# Side-chain choices for a minibinder against protein-L-isoaspartate O-methyltransferase

This site on the protein-L-isoaspartate O-methyltransferase of Pseudonocardia mixes nonpolar side chains with hydroxyls, charged groups and exposed backbone. A binder has to cover the greasy patches while leaving the polar groups with partners or access to water. The structures and outcomes described here all come from computational modelling and have not been checked by measurement.

Target sequence: MSDAADATTPRADLVARLRTQGITDGRVLDAVGRVPRERFVATGDESRAHDDTALAIGRGQTISSPWIVAASIDALQVGPDARVLEVGTGSGYAAAVLAKCVGEVVTVERDAVLAEDARDLLRDLSPGVRVLTGDGVTAGAGFGPFDGIVVTAMAYREIPPELIEQLAPGGSLVCPVGDDRSGSLVRYRDGETVDLAPVSFVPLVRGTDG

Starting design, a helical minibinder of 70 residues: LSEEDERVAEEIFREIIEWAKRNGVDVASSLPPLKQMAMELNPEDRERADRIYARLREMLEEEVAREAAQ

Co-folded model of the target and the binder:
């Protein structure tokens, strides 16, 4: 059974669209072209895996659109040897893309079911990725400092200071910030914040379900 | 398109177009954030998300045409 051959043209078409939409980092585009996104979507959505859209994955979560995943990683502006934290593993797709772009990936998911499912899938597809179950804002701290942090859930009104504290000197953090599910994707570096795009994400939830 | 869906589309459109103008970004480049917002706000109702996105595309075409007509 040839899974890679079946998805090659739709994935290549996705990469071409991302380039025309302003994604310029060759490592990011190459990663999107190689990560089998169809493995990360819900059963029955495989034919839409390479459409540039978010898809529901259950438990109130989504697999983010390829565009916002690529834009977030591109905006980090980190090198191929970087250590990167992802806050909000979700399906594991963005972690798999990151793993092809940087040297080390730590990803944190508060939902134990999603974390275990992502861990199982990434063990097969990107075995070097470290998946932690815990509070996304604190659980990764022992693996820091990080050259980059990407947050995939909407932080309420500010970047959590705990995440800023986990940055290495000169490190960057990309995070959606706003109310509930609407706000702006921002990049933080060296005390400066740049507004990158208007976005929607699921809310960042603190802690773990106890 | 229901009245509620139209209000949602108008709010999304206003937010993104105002952002583009504030940041000197060509409004014609707004399709990706419009799509992202429509789809993420409606993850459990694909048909609603598609209807809202279709309306947002129409609104963008109208805005681009309006600006070209000066």
């Amino acid at each position: 059974m040839s899974d890679a051959a079946d998805a090659t043209t739709p994935r290549a078409d996705l990469v071409a669209r991302l380039r025309t939409q302003g994604i310029t980092d060759g490592r990011v585009l190459d990663a999107v072209g190689r990560v089998p996104r169809e493995r990360f979507v819900a059963t029955g959505d495989e034919s839409r895996a390479h459409d540039d859209t978010a898809l529901a994955i259950g438990r109130g979560q989504t697999i983010s659109s390829p565009w916002i995943v690529a834009a977030s990683i591109d905006a980090l502006q980190v090198g191929p040897d970087a250590r990167v934290l992802e806050v909000g593993t979700g399906s594991g797709y963005a972690a798999a893309v990151l793993a092809k772009c940087v040297g080390e990936v730590v990803t944190v998911e508060r939902d134990a079911v999603l974390a275990e499912d992502a861990r199982d899938l990434l063990r097969d597809l990107s075995p070097g990725v470290r998946v932690l179950t815990g509070d996304g804002v604190t659980a990764g701290a022992g693996f820091g400092p990080f050259d980059g942090i990407v947050v995939t859930a909407m932080a309420y009104r500010e970047i959590p200071p705990e995440l800023i504290e986990q940055l290495a000197p000169g490190g960057s953090l990309v995070c959606p910030v706003g109310d509930d599910r609407s706000g702006s994707l921002v990049r933080y570096r060296d005390g400066e914040t740049v507004d990158l795009a208007p976005v929607s994400f699921v809310p960042l939830v603190r802690g773990t379900d106890g | 398109l229901s009245e509620e869906d139209e209000r949602v589309a108008e709010e999304i459109f206003r937010e993104i177009i105002e952002w583009a103008k504030r940041n000197g970004v060509d409004v014609a480049s707004s399709l990706p954030p419009l799509k992202q917002m429509a789809m993420e706000l409606n993850p459990e109702d694909r048909e609603r998300a598609d209807r809202i996105y279709a309306r947002l595309r129409e609104m963008l075409e109208e805005e681009v045409a309006r600006e070209a007509a000066q």

Each variant is made from the current lead, the best design so far, and is compared with it.

## Helix 2 and the loop that follows

M37G reduces predicted binding. In the starting design, Met37 on binder helix 2 lies against target Val199 and Ser200. Glycine removes that side chain and tends to loosen helices, either of which may explain why the variant cannot be placed reliably on the target.

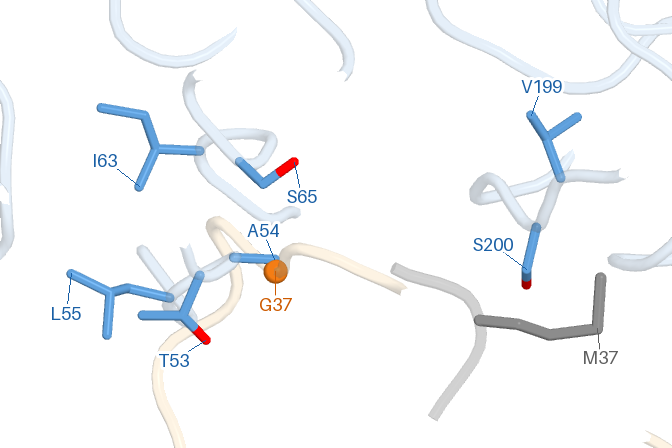
M37G laid onto the earlier pose near target Val199 and Ser200, with the old side chain in gray, the new residue in orange and target residues in blue. Throughout, dashed lines are the polar contacts of just the one model drawn; the description keeps to bonds found in a majority of the models.

With M39A+E44N, predicted affinity is lower. Binder Met39 originally rests on target Thr53, while Glu44 in the binder's loop only grazes target Ala56. Losing the methionine contact is a plausible cause, but the new pose is uncertain and the changes are not separated.

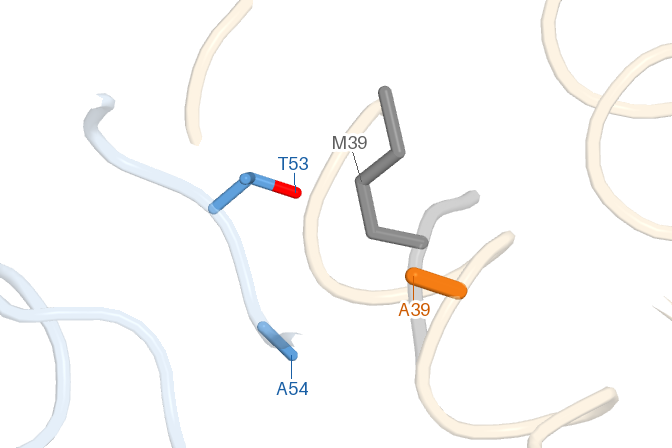
M39A beside target Thr53 and Ala54.

M37V is predicted to bind more weakly, so the starting design remains the current lead. Valine is nonpolar like methionine, but shorter and less suited to a helix. It may fail to reach target Val199 and Ser200, though there is no dependable pose to confirm this.

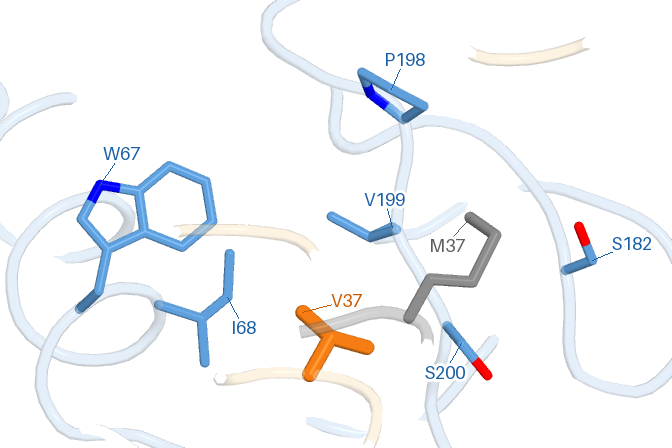
M37V laid onto the earlier pose, near target Pro198, Val199 and Ser200.

## The flanking helices

E15F+R46P makes predicted binding much stronger and becomes the current lead. On binder helix 1, Glu15 hydrogen-bonds to target Ser182, whereas Phe15 spreads across target Ser182, Gly183 and Pro198. On binder helix 3, Arg46 forms a salt bridge with target Asp45 but sits close to the like charge of target Arg48. Proline gives up the bridge and still touches Arg48.

Nearby, binder Pro43 gains a backbone hydrogen bond with target Ala56, although hydrogen bonds to target Asp52 and Arg181 are lost elsewhere. Broader nonpolar contact and relief of charge repulsion could both contribute, and neither change can be credited alone.

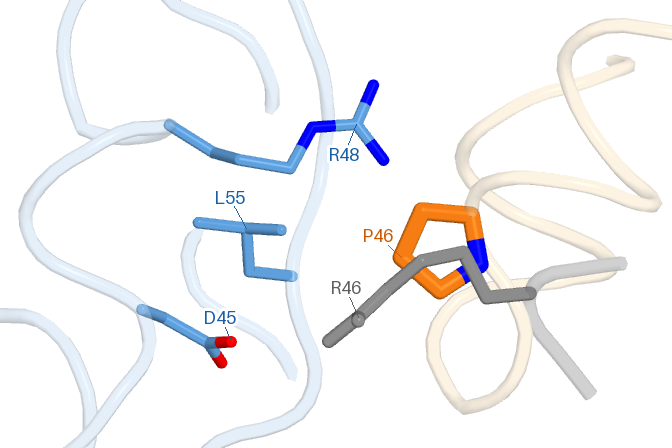
R46P with target Asp45, Arg48 and Leu55.

## Around target Trp67 and the Pro198 strand

Predicted affinity is far lower for P32A+M37R. In the current lead, binder Pro32 touches target Gln21 and Trp67, and binder Met37 covers target Pro198, Val199 and Ser200. The variant has no trustworthy pose. Placing a charge on this largely nonpolar patch is probably costly, and losing the proline ring may add to the cost.

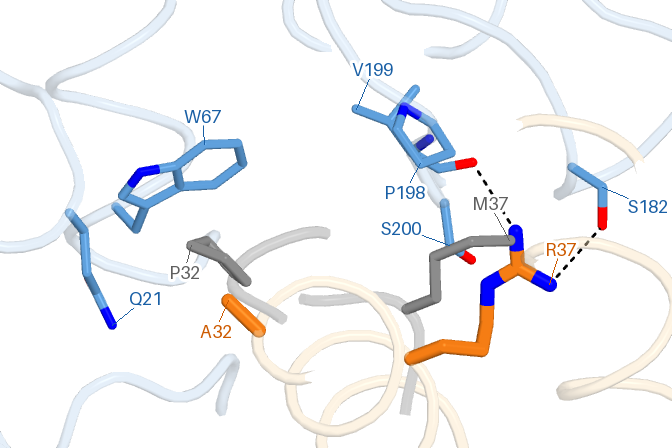
P32A+M37R with target Gln21, Trp67 and Pro198 to Ser200.

M37Q greatly reduces predicted binding. Glutamine is about as long as methionine, yet it keeps only a faint contact with target Ser200. The binder shifts, gaining contacts at target Val202 and Leu204 while its Pro32 leaves target Trp67 and its Gln36 leaves target Ile68. This suggests that position 37 needs nonpolar character as well as reach.

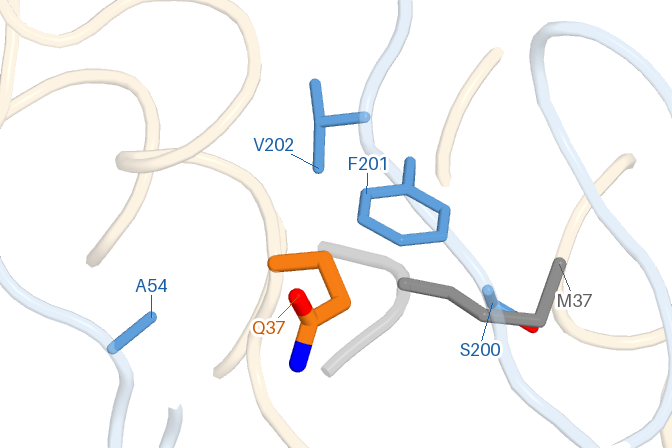
M37Q near target Ser200, Phe201 and Val202, with the old binder laid onto the new pose.

P33F is predicted to bind much more weakly. Binder Pro33 contacts target Trp67 and Pro198, and phenylalanine keeps both while adding target Ala197. Farther along, however, the binder loses its backbone hydrogen bond to target Ala56 and some packing at Thr62 and Arg48. The larger ring may disturb how the rest of the helix sits.

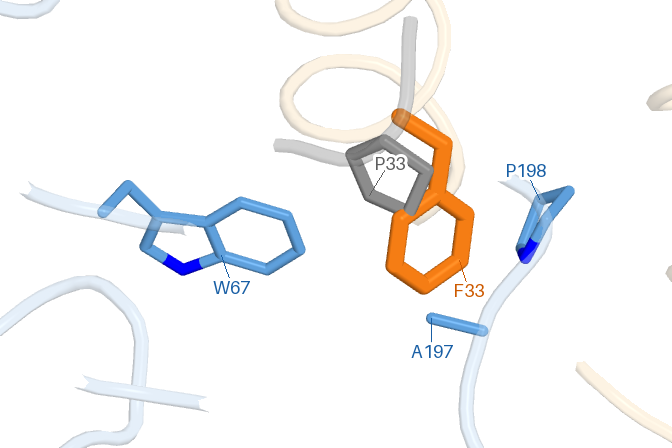
P33F against target Trp67, Ala197 and Pro198.

With W19I, predicted binding is much weaker. Trp19 on binder helix 1 lies along the target strand from Asp195 to Pro198 and hydrogen-bonds to target Ser184. Isoleucine offers neither the broad face nor the ring NH, a likely reason that the model finds no convincing placement.

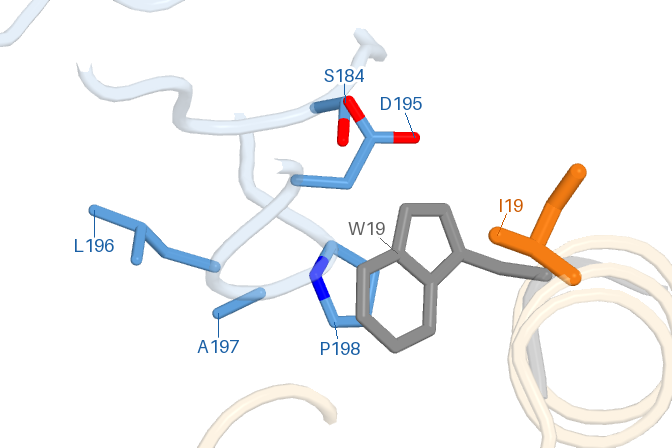
W19I laid onto the earlier pose, beside target Ser184 and Asp195 to Pro198.

## Around target Ser182, Ser200 and Thr62

F15M+P46Q lowers predicted affinity sharply. Binder Met15 touches target Ser182 but loses the phenylalanine's contacts with Gly183 and Pro198, while binder Gln46 still meets target Arg48. Binder Gln36 also loses its hold on target Trp67, Val199 and the Ser200 backbone. The reduced coverage at position 15 is the more visible suspect, but it is not tested alone.

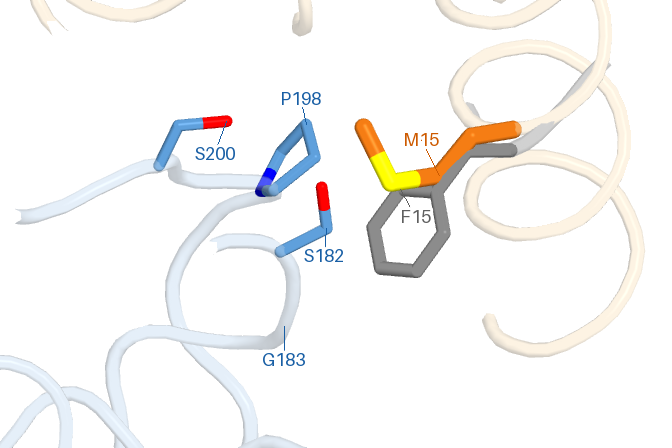
F15M with target Ser182, Gly183 and Pro198.

For E40K, predicted binding is greatly reduced. Glu40 on binder helix 2 hydrogen-bonds to target Thr62 and fits against target Ser200 and Phe201. Lysine reverses the charge and cannot accept a hydrogen bond, which probably suits this spot poorly. The variant's own contacts are too uncertain to interpret.

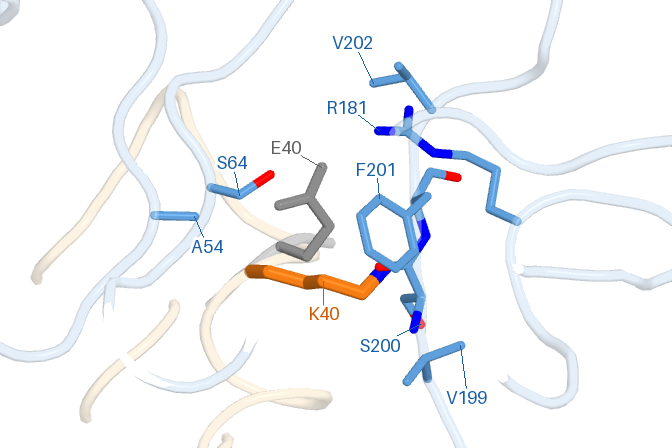
E40K laid onto the earlier pose, among target Arg181, Ser200, Phe201 and Val202.

F15W+E44I is predicted to bind far more weakly. Binder Trp15 gains a hydrogen bond to the backbone of target Gly183 but no longer reaches Pro198, and binder Ile44 only brushes target Ala56, where glutamate made fuller contact. The pose shifts, pulling binder Ile16 off target Pro198 and binder Pro32 off target Gln21 and Trp67. The bigger ring may not fit the original arrangement, though the loop change could share the blame.

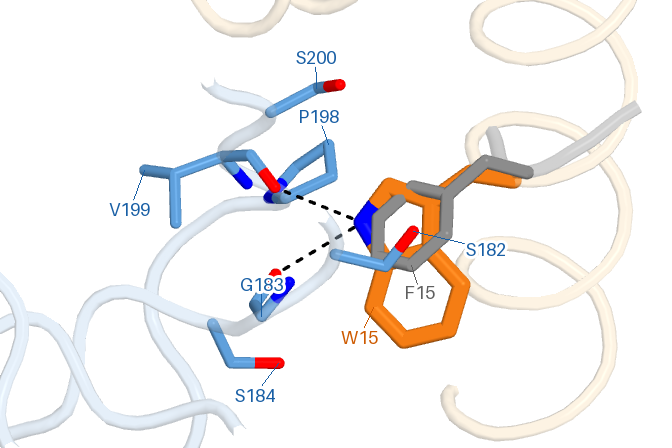
F15W near target Ser182, Gly183 and Pro198.

I16K+P32I gives much lower predicted affinity. Binder Ile16 sits against target Pro198, which lysine scarcely touches. Binder Ile32 retains the proline's contacts with target Gln21 and Trp67, while binder Pro46 loses target Arg48. Trading a nonpolar contact for a charge may be the problem, but so may the loss of proline's backbone constraint.

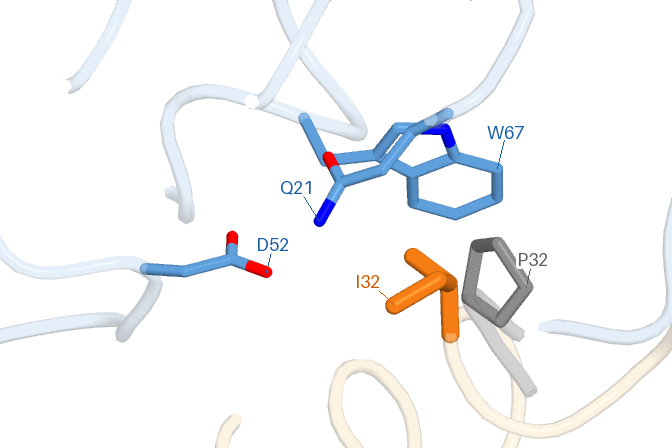
P32I beside target Gln21 and Trp67.

Predicted binding is weaker with E40Y. Binder Tyr40 stays against target Ser200 and Phe201, adds Ala54, and hydrogen-bonds to Ser64 in place of Thr62. Meanwhile, binder Met37 loses target Ser200 and binder Pro43 loses its backbone bond to target Ala56. The ring seems to be accommodated at its neighbours' expense.

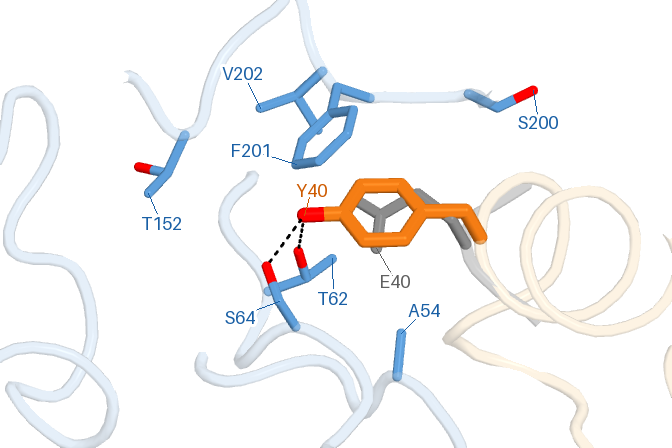
E40Y among target Ala54, Thr62, Ser64, Ser200 and Phe201.

E40D reduces predicted binding by a wide margin. Aspartate keeps the charge but is one methylene shorter, and it misses target Thr62 while only skimming Ala54 and Ser200. Binder Pro33 also loses target Trp67, and binder Gln36 loses target Val199 and the Ser200 backbone. Negative charge is apparently insufficient without glutamate's reach.

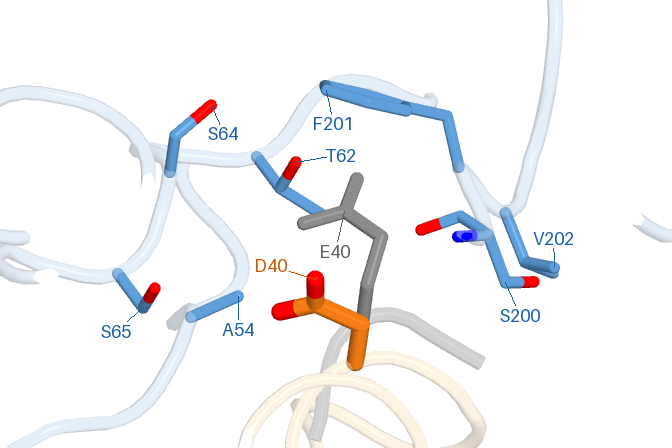
E40D with target Ala54, Thr62 and Ser200.

## Target Pro198 and the stretch from Arg48 to Thr62

I16V raises predicted affinity and is carried forward. Valine at binder position 16 touches target Pro198 just as isoleucine does, so the contacts do not explain the gain. The smaller nonpolar side chain may simply fit more comfortably.

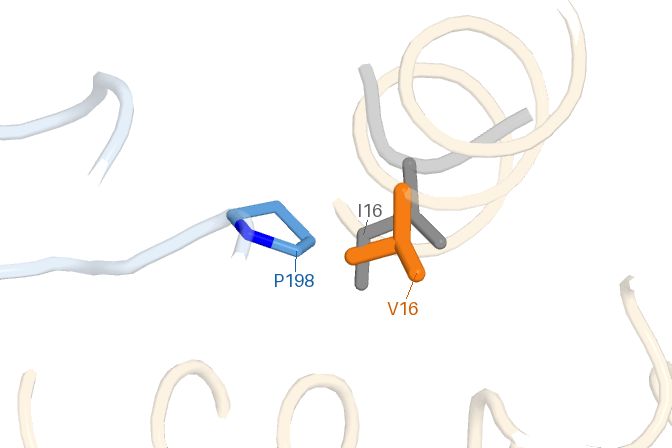
I16V against target Pro198.

M39F is predicted to bind more tightly and joins the current lead. Binder Met39 contacts target Thr53, whereas phenylalanine covers both Thr53 and Ala54. The broad, rigid ring plausibly buries more of this loop, enough to outweigh the contacts lost between binder Lys35 and target Asp52 and between binder Leu41 and target Arg181.

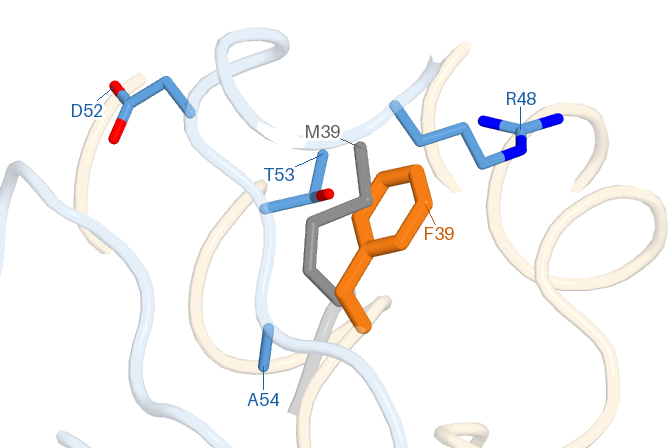
M39F beside target Thr53 and Ala54.

P43F+P46Q leaves predicted binding essentially unchanged and is not kept. Binder Phe43 retains contact with target Ala56 and Thr62 and adds Gly60, but lacks the backbone hydrogen bond to Ala56. Binder Gln46 still meets target Arg48, adds Leu55 and hydrogen-bonds to the Ala54 backbone. Elsewhere, binder Leu41 regains target Arg181 and binder Glu44 leaves target Ala56. The gains and losses may roughly cancel.

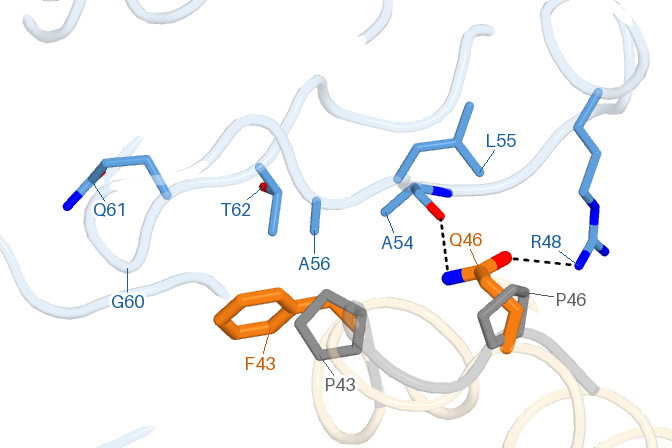
P43F+P46Q with target Arg48, Ala54 to Ala56 and Gly60 to Thr62.

## The whole interface

The best design overall carries E15F+I16V+M39F+R46P. Its predicted binding is much stronger than that of the starting design, and its interface is modelled with confidence.

Final sequence: LSEEDERVAEEIFRFVIEWAKRNGVDVASSLPPLKQMAFELNPEDPERADRIYARLREMLEEEVAREAAQ

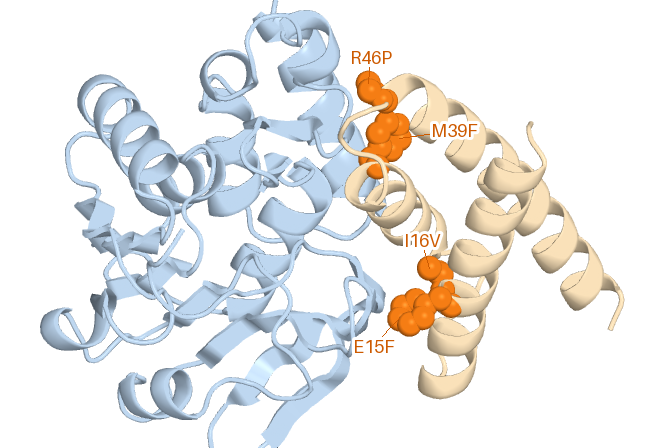
The final complex, with the target in pale blue, the binder in pale orange and side chains that differ from the start as orange spheres.

The predictions favor nonpolar cover for the target strand from Asp195 to Ser200. Binder Phe15, Val16, Trp19 and Pro33 gather around target Pro198, and binder Met37 continues over target Val199 and Ser200. Single changes support a broad aromatic at binder position 19, a small nonpolar residue at 16, compact proline at 33 and a long nonpolar chain at 37. An aromatic ring at 39 is favored over target Thr53 and Ala54. Binder Phe15 and Pro46 are supported as a pair, and Pro32 is changed only alongside other residues.

Among the binder's polar residues, the predictions favor glutamate at 40, which in the final model hydrogen-bonds to target Thr62 and the Val202 backbone and forms a salt bridge with Arg181. The hydrogen bonds from binder Gln36 to the target's Ser200 backbone and from binder Pro43 to target Ala56 also look worth preserving, although the latter can be traded for other contacts.

On this modelled evidence, the choices to avoid are short or polar side chains at binder position 37, a shorter, bulkier or positive residue at 40, a smaller aliphatic residue at 19 and a large ring at 33. Added bulk is best judged by the whole interface, since a new local contact can come with larger losses elsewhere.